Researcher: The target, a peptidoglycan-binding domain-containing protein from Ottowia, ends in an arginine that lies against our antibody Fv.

Target sequence: MVTAPLPGRPEPAPVVAPARLTLRDAQTRLNGMGYDAGPADGVVGRRTAAALRAFQRDHGLPDSGRLDEATRQALTAPR

Starting Fv: VH: QVQLVQSGAEVKKPGSSVKVSCKASGGISSKYDISWVRQAPGQGLEWMGGVWRVEGYTNYAQKFQGRVTITADESSAYMELSSLRSEDTAVYYCATETYIPTGQLKEYWGQGTLVTVSS VL: DIQMTQSPSTLSASVGDRVTITCRASQNVYLLLAWYQQKPGKAPNLLIYKASTLGTGVPSRFSGSGSGTEFTLTISSLQPDDLATYYCQQEFSGYTFGQGTKVEVK

The predicted pose of the binder on its target:
């Protein structure tokens, strides 16, 4: 009788679509790139909107100050 | 000073798996993005996937989905490629980019790991 | 996937020449384009990111331009140290590399 389960395997890495970065994760990435987004709290305040515009201008995106689909995609880039 | 040191060269049979490690050393933050890029002999560069520092966020090149698994811990990243074929013979690189204490952006590459797949 | 096509595949130039390499993307990648230099047996080295920003420590004779789907790497006066293979990489989606441009001495 085979009774013992295999030992636990490393959990497979989740597949995350880049266009689905949360606002909190976007704030964290903006701060890590040196754009001052303020606290990574998931709330769009003045600092977050300004950081988004700065990031957007630097990357040739429309500078809406909003976390649109193209901006979410671009934020997955290393810089 | 940051260095990325990769595990040594490997010779593998078709159908097996390989796991390449990439260890960061020096004064860097506890989390940073790691990318994996390979280069077959005499060929160009090919991006395989990466682990982004936010929440263990991963992304894989479509060509490798289902065969590649990228993981990381505090100081190291790992790339495992399964169901190896002879066309997987290549040098495998890890790379990262982070801000150093002076505020400058630096990109670092490992020395490369040759994986040879032969019968 | 976004396809990246470099031109030319091989180019022969003399020390002191102005060298121009182009890279075309199959879709808009905005400014999310990097250029890498690779010498034989070595890892690639970042030259340019965000289409035109010089990497840390990269000589000013390297410059990048372009946006959207067309990009150019220029070496204003080729030096012996610049003989290498150059790759573009889009960093918008899927992170694909161009096929490379080998720069050789005439």
């Amino acid at each position: 009788m085979v009774t013992a389960p295999l030992p636990g395997r490393p959990e497979p890495a989740p597949v995350v679509a880049p266009a689905r970065l949360t606002l909190r994760d976007a704030q964290t990435r903006l701060n890590g790139m040196g754009y001052d987004a303020g606290p990574a709290d998931g709330v769009v305040g003045r600092r977050t909107a300004a950081a988004l515009r700065a990031f957007q201008r630097d990357h040739g995106l429309p500078d809406s100050g909003r976390l649109d689909e193209a901006t979410r995609q671009a934020l997955t880039a290393p810089r | 000073q940051v260095q990325l040191v990769q595990s040594g060269a490997e010779v593998k049979k078709p159908g097996s798996s390989v796991k390449v490690s990439c260890k960061a050393s020096g004064g860097i933050s506890s989390k940073y993005d790691i990318s994996w890029v390979r280069q077959a002999p005499g060929q160009g560069l090919e991006w395989m996937g990466g682990v982004w520092r936010v929440e263990g966020y991963t992304n894989y090149a479509q060509k490798f989905q289902g065969r590649v698994t990228i993981t990381a811990d505090e100081s190291s990243a790992y790339m495992e490629l399964s169901s190896l074929r002879s066309e997987d013979t290549a040098v495998y690189y890890c790379a990262t980019e982070t801000y150093i204490p002076t505020g400058q952006l630096k990109e670092y590459w490992g020395q490369g790991t040759l994986v040879t797949v032969s019968s | 996937d976004i396809q990246m096509t470099q031109s030319p595949s091989t180019l022969s130039a003399s020390v002191g020449d102005r060298v121009t390499i182009t890279c075309r993307a199959s879709q808009n990648v905005y400014l999310l384009l990097a250029w890498y230099q690779q010498k034989p047996g070595k890892a690639p080295n970042l030259l340019i990111y965000k289409a035109s920003t010089l990497g840390t420590g990269v000589p000013s004779r390297f410059s990048g331009s372009g946006s959207g789907t067309e990009f150019t790497l220029t070496i204003s006066s080729l030096q012996p140290d610049d003989l290498a293979t150059y790759y573009c990489q889009q960093e918008f989606s899927g992170y694909t590399f161009g096929q490379g441009t080998k720069v050789e001495v005439k």

Modeller: Every structure and binding outcome here is predicted from modelled complexes, not measured. That arginine is R79. Numbering is sequential along each chain; H: and L: mark the binder's heavy and light chains, and target residues have no prefix. The best design so far, initially the starting Fv, is the reference.

Researcher: H:R53 has no steady contact, while L:F92 in CDR-L3 rests on A70, Q73 and A74. Is binding impaired by H:R53M+L:F92N?

Modeller: Yes, severely, in the prediction. No reliable pose emerges. A small polar asparagine may cover that helix poorly, though either substitution could be responsible.

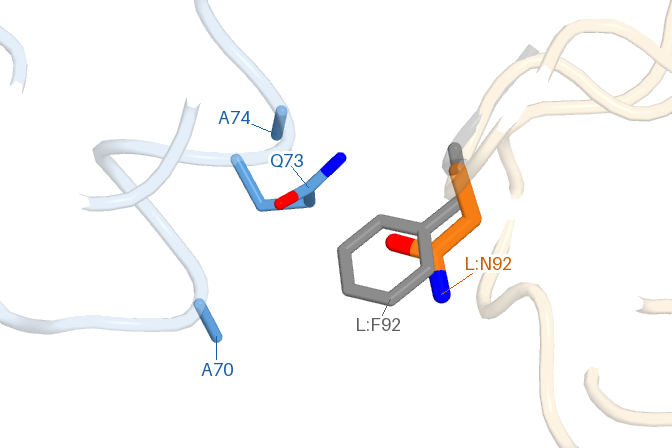
L:F92N beside A70, Q73 and A74, with the old side chain gray, the new orange and target residues blue. Here and below, any dashes link polar atoms that lie close in one sampled model; some don't hold up in repeat predictions, and the text doesn't count them.

Researcher: In CDR-H2, H:V54 grazes T28 and H:T58 grazes V16. Can you tell me whether H:V54N+H:T58K damages the interface?

Modeller: No, it is predicted to benefit binding, and becomes the reference. H:N54 settles against T28, H:K58 brushes P18, and H:E97 stops packing on R79. The closer fit at T28 may help, but these small changes explain little.

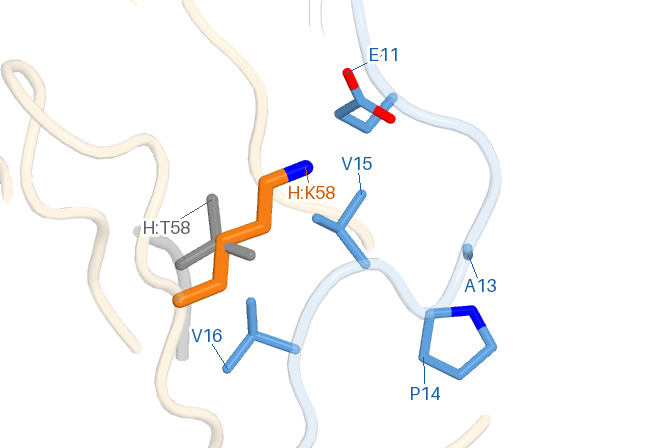
H:T58K with target residues E11 and A13 through V16.

Researcher: H:Y99 in CDR-H3 skims G32, M33 and R79; framework L:Y49 lies against R79. Is binding preserved with H:Y99V+L:Y49W?

Modeller: No, predicted binding falls sharply, and the pose is uncertain. Valine may be too short, or tryptophan too bulky beside R79.

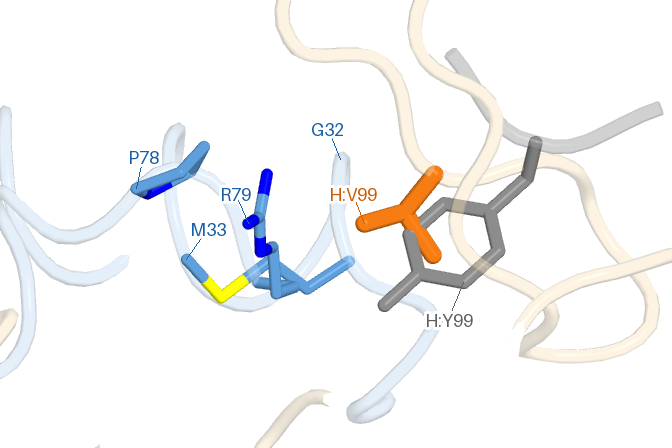
H:Y99V with G32, M33, P78 and R79.

Researcher: L:L32 in CDR-L1 touches H59 and A74. Tell me if L:L32V+L:Y49D, which also removes that ring beside R79, compromises binding.

Modeller: Yes, heavily, the prediction says, with no dependable pose. Aspartate could complement arginine's charge, but shortening both side chains probably sacrifices packing.

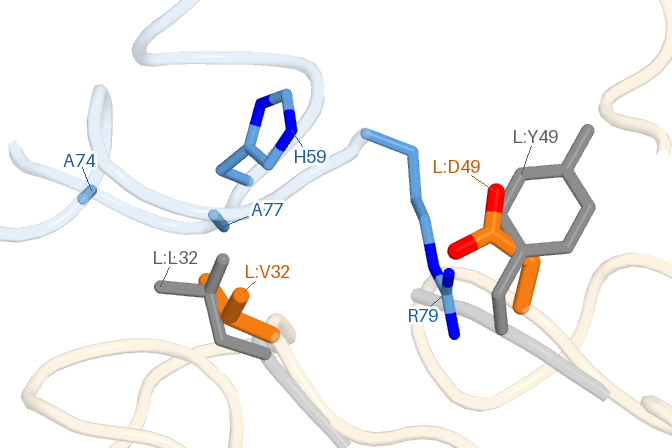
L:L32V+L:Y49D with H59, A74, A77 and R79.

Researcher: In CDR-L3, L:E91 touches P78 and salt-bridges R79, while L:Y95 hydrogen-bonds to T76. Following L:E91Q+L:Y95K, how does binding compare?

Modeller: It is predicted to bind better, making this the reference. The pose shifts: L:Q91 only grazes A77, while L:K95 lies along P78 and R79 and hydrogen-bonds to the P78 backbone. H:D33 gains a bond to the R79 backbone, and H:W52 reaches D25. Holding the tail's backbone seems to outweigh losing the R79 salt bridges from L:E91 and H:E97, though neither substitution can be credited alone.

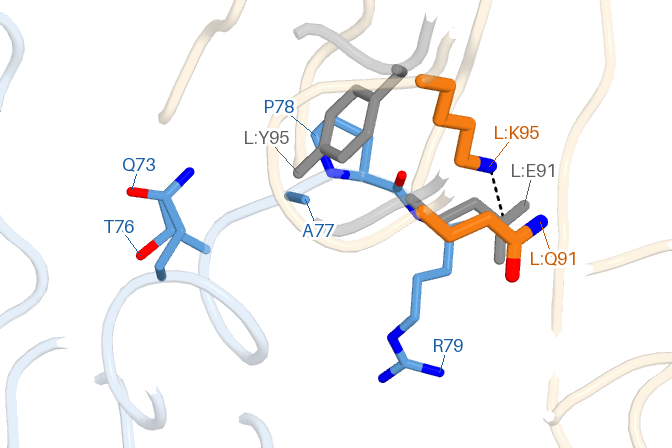
L:E91Q+L:Y95K with Q73 and T76 through R79.

Researcher: H:W52 in CDR-H2 now spans L21, D25 and R29, and L:F92 still covers its helix. Is binding impaired by H:W52Y+L:F92W?

Modeller: Yes, the predicted loss is large. L:W92 keeps the helix contacts and adds a backbone bond with Q73. H:Y52 keeps R29 but trades L21 and D25 for T76 through P78, and H:D33 releases the tail. That rearrangement may be the cost.

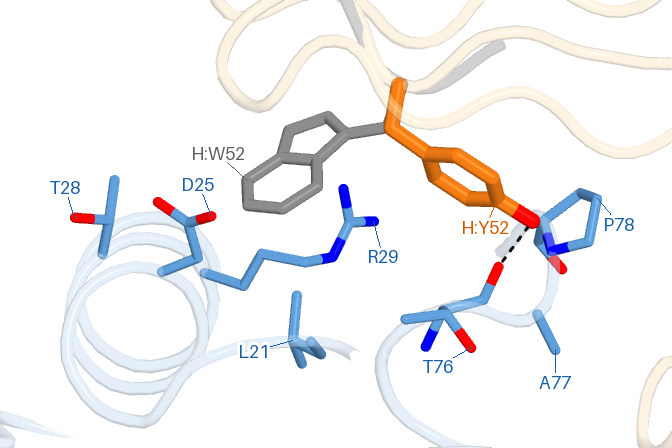
H:W52Y with L21, D25, T28, R29 and T76 through P78.

Researcher: H:S35 in CDR-H1 just reaches P78; H:E107 has no steady partner. Does H:S35D+H:E107S damage the interface?

Modeller: Yes, predicted binding suffers. H:D35 forms a salt bridge with R79, but H:W52 leaves D25 and H:E97 leaves R79. The new charge pair apparently cannot repay the lost packing.

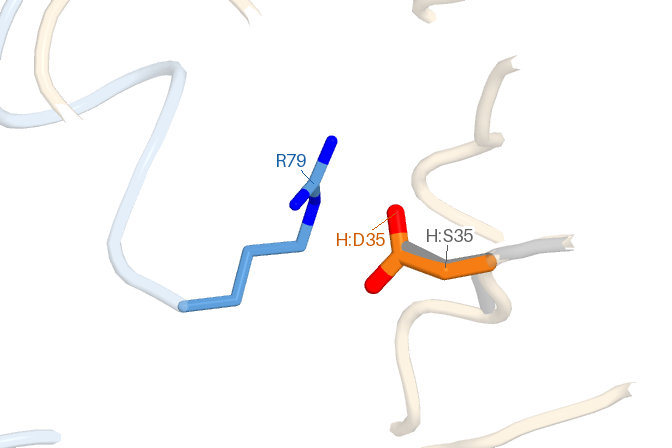
H:S35D with R79.

Researcher: H:D33 salt-bridges R29 and holds the tail. H:Y57 covers A19, L21 and D25, hydrogen-bonding to D25 and the T22 backbone. Is binding preserved with H:D33R+H:Y57K?

Modeller: No, it is predicted to drop greatly. The binder docks differently, with H:R33 grazing G32 and H:K57 on Y35. Repulsion from R29 and loss of the tyrosine ring are both plausible causes.

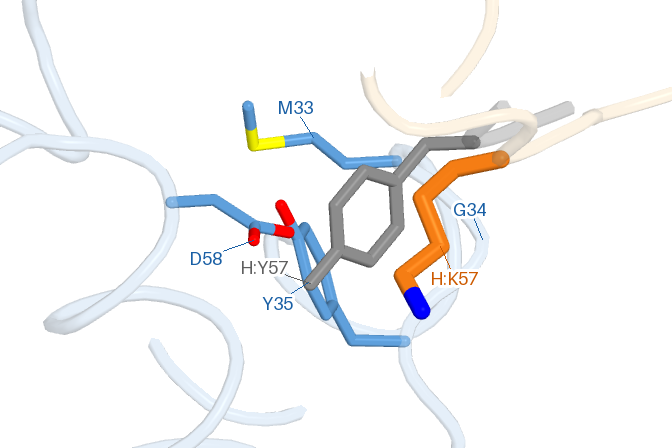
H:Y57K with M33, G34, Y35 and D58.

Researcher: L:L31 rests on H59 and G60, bonded backbone to backbone with H59; L:F92 covers A70, Q73 and A74. Tell me if L:L31T+L:F92Y compromises binding.

Modeller: Yes, it is modelled as far weaker, without a trustworthy pose. Branching near the backbone at L:T31, or the added hydroxyl on L:Y92, might spoil a close fit.

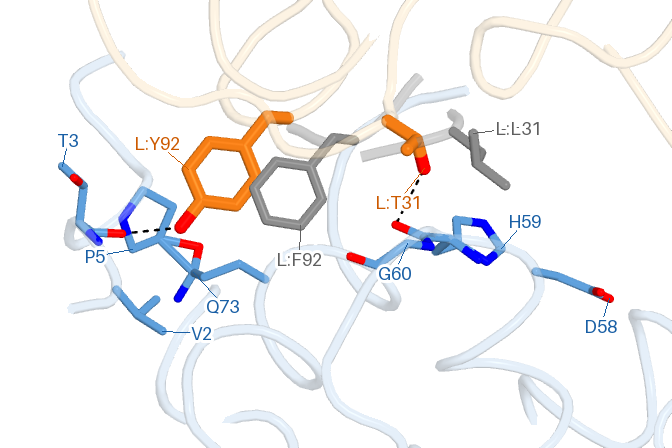
L:L31T+L:F92Y with D58, H59, G60 and Q73.

Researcher: H:G50 lightly touches P78, and H:Y99 rests on M33. How does H:G50L+H:Y99F compare with the reference?

Modeller: Predicted binding is much worse. In a shifted pose, H:L50 grazes T76 and H:F99 moves to R79, while H:W52 loses D25 and H:Y57 loses L21. Leucine may crowd space the tail needs, though the missing hydroxyl could also matter.

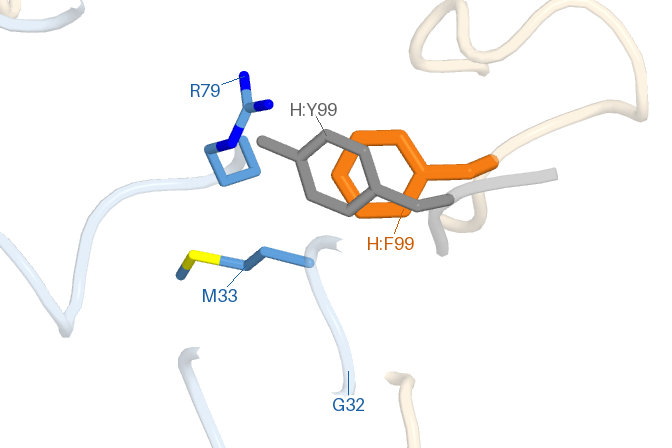
H:Y99F with G32, M33 and R79.

Researcher: L:Y30 lies over G60, L61 and A70, and L:K95 holds the tail. Is binding impaired by L:Y30K+L:K95G?

Modeller: Yes, greatly, by prediction, and no convincing pose appears. Stripping contacts from two separate patches is the likely reason.

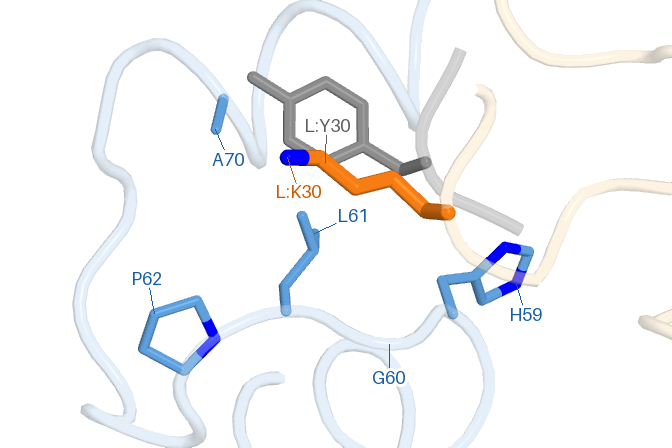
L:Y30K with H59 through P62 and A70.

Researcher: L:L32 and L:F92 both touch A74, alongside H59 and Q73 respectively. Would L:L32T+L:F92V damage the interface?

Modeller: Yes, binding is expected to suffer badly; the pose is unresolved. Two shorter side chains probably leave A74 poorly covered.

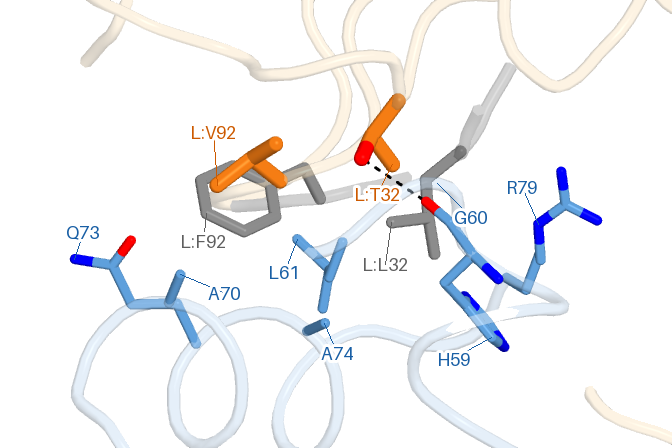
L:L32T+L:F92V with H59, A70, Q73 and A74.

Researcher: Is binding preserved with H:W52F+L:K95H, which alters the ring on L21, D25 and R29 and the lysine on the tail?

Modeller: No, predicted binding is reduced. L:H95 keeps the P78 backbone bond, but H:F52, like tyrosine earlier, leaves L21 and D25 for the tail. H:D33 loses its R79 bond, although H:S35 gains one. Tryptophan's larger ring may be needed to span the patch.

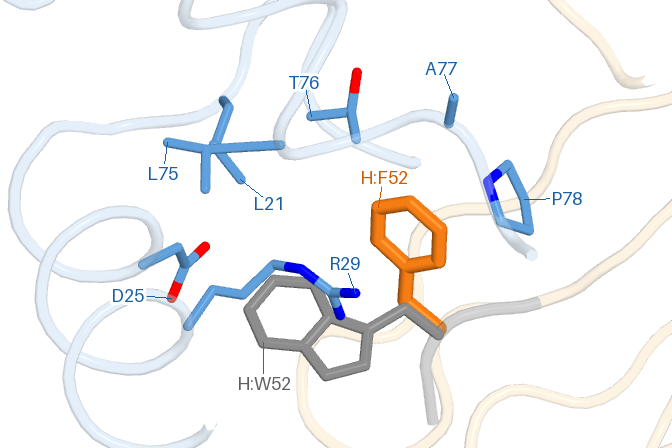
H:W52F with L21, D25, R29 and L75 through P78.

Researcher: H:E97 lies against R79, and H:W52 covers that same patch. Tell me if H:W52D+H:E97D compromises binding.

Modeller: Yes, the prediction is weaker. H:D97 stays on R79 and H:D52 salt-bridges R29, but the pose shifts, bringing H:R53 near the like-charged R29 and breaking the H:Y57 bond to T22. Charge seems a poor replacement for the ring.

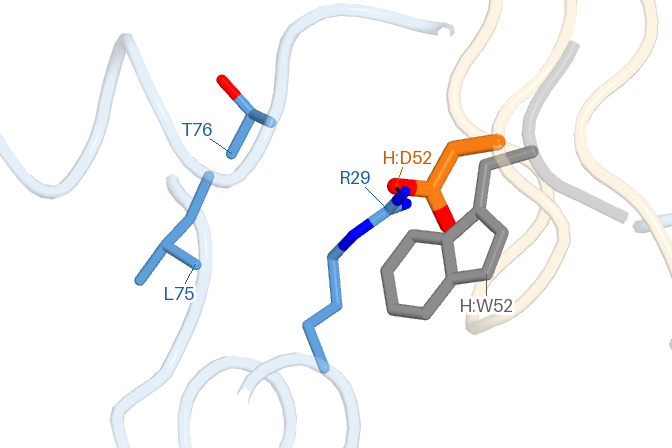
H:W52D with R29, L75 and T76.

Researcher: H:Y57 sits on A19, L21 and D25, and L:L32 on H59 and A74. Following H:Y57R+L:L32E, how does the binder compare?

Modeller: It is predicted to bind far worse, in another pose. H:R57 meets G34 and Y35 and pairs with D58, while L:E32 skims R29 and T76. Charges probably suit neither original patch.

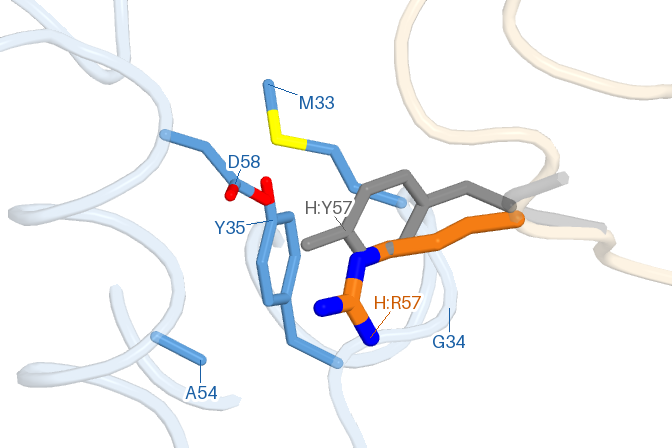
H:Y57R with M33, G34, Y35, A54 and D58.

Researcher: L:Y30 and L:L31 together cover H59 through L61. Is binding impaired by L:Y30K+L:L31I?

Modeller: Yes, the predicted decline is steep, with no credible pose. Both designs containing L:Y30K fare this way, suggesting the ring matters, but isoleucine's branching could contribute.

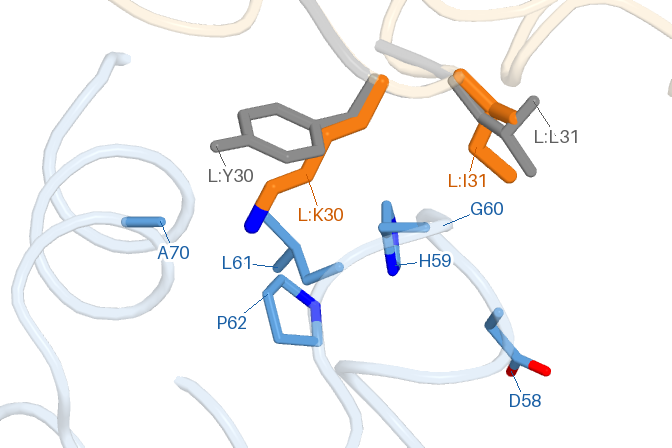
L:Y30K+L:L31I with D58 through P62 and A70.

Researcher: L:S93 hydrogen-bonds to Q73, next to L:F92 on the helix. Can you tell me whether L:F92E+L:S93H damages the interface?

Modeller: Yes, binding is expected to suffer greatly, and no pose is reliable. Glutamate probably fits poorly against two alanines, and histidine may crowd Q73.

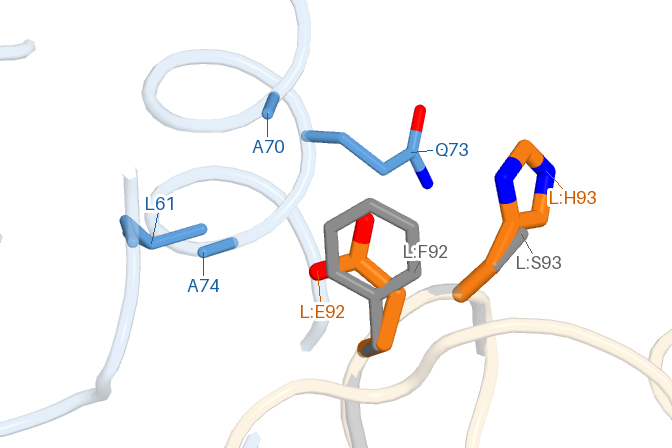
L:F92E+L:S93H with L61, A70, Q73 and A74.

Researcher: H:E55 presses against the like-charged D25, and L:L31 against H59 and G60. Is binding preserved with H:E55D+L:L31M?

Modeller: No, it is much reduced in the prediction. L:M31 keeps leucine's contacts. H:D55 stays near D25 and pairs with R29, but as the pose shifts, H:D33 loses R29, H:W52 loses D25 and H:Y57 loses L21. The trouble seems to lie on the heavy-chain side.

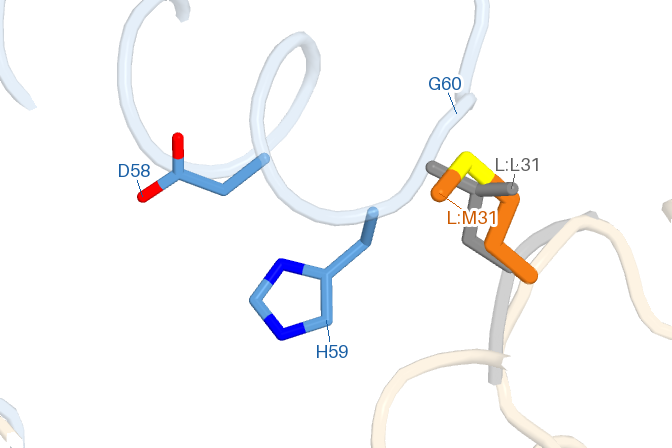
L:L31M with D58, H59 and G60.

Researcher: Which design is best overall?

Modeller: The one carrying H:V54N+H:T58K+L:E91Q+L:Y95K, predicted to bind far better than the start, with a confidently modelled interface.

Final sequence: VH: QVQLVQSGAEVKKPGSSVKVSCKASGGISSKYDISWVRQAPGQGLEWMGGVWRNEGYKNYAQKFQGRVTITADESSAYMELSSLRSEDTAVYYCATETYIPTGQLKEYWGQGTLVTVSS VL: DIQMTQSPSTLSASVGDRVTITCRASQNVYLLLAWYQQKPGKAPNLLIYKASTLGTGVPSRFSGSGSGTEFTLTISSLQPDDLATYYCQQQFSGKTFGQGTKVEVK

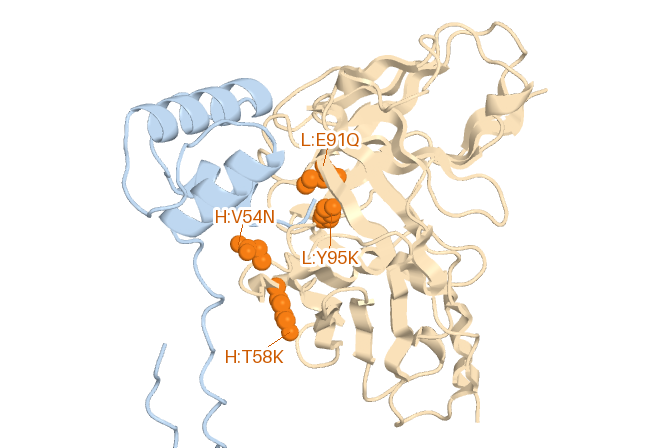
The final complex, with the target pale blue, the binder pale orange and side chains changed from the start as orange spheres.

Researcher: What does this target want from a binder?

Modeller: Substitutions came in pairs, so individual preferences are inferences. The predictions favor aromatic H:W52 and H:Y57 across L21 and D25, with acidic H:D33 facing R29. They favor L:Y30, L:L31 and L:L32 packed around H59 through L61, L:F92 on the A70 to A74 helix, and small, polar L:S93 beside Q73. At the tail, they favor backbone hydrogen bonds from L:K95 and H:D33, with neutral L:Q91 nearby.

They disfavor shrinking or charging the aromatic and leucine contacts, adding bulk at H:G50, and gaining a salt bridge at the expense of packing around L21 and D25.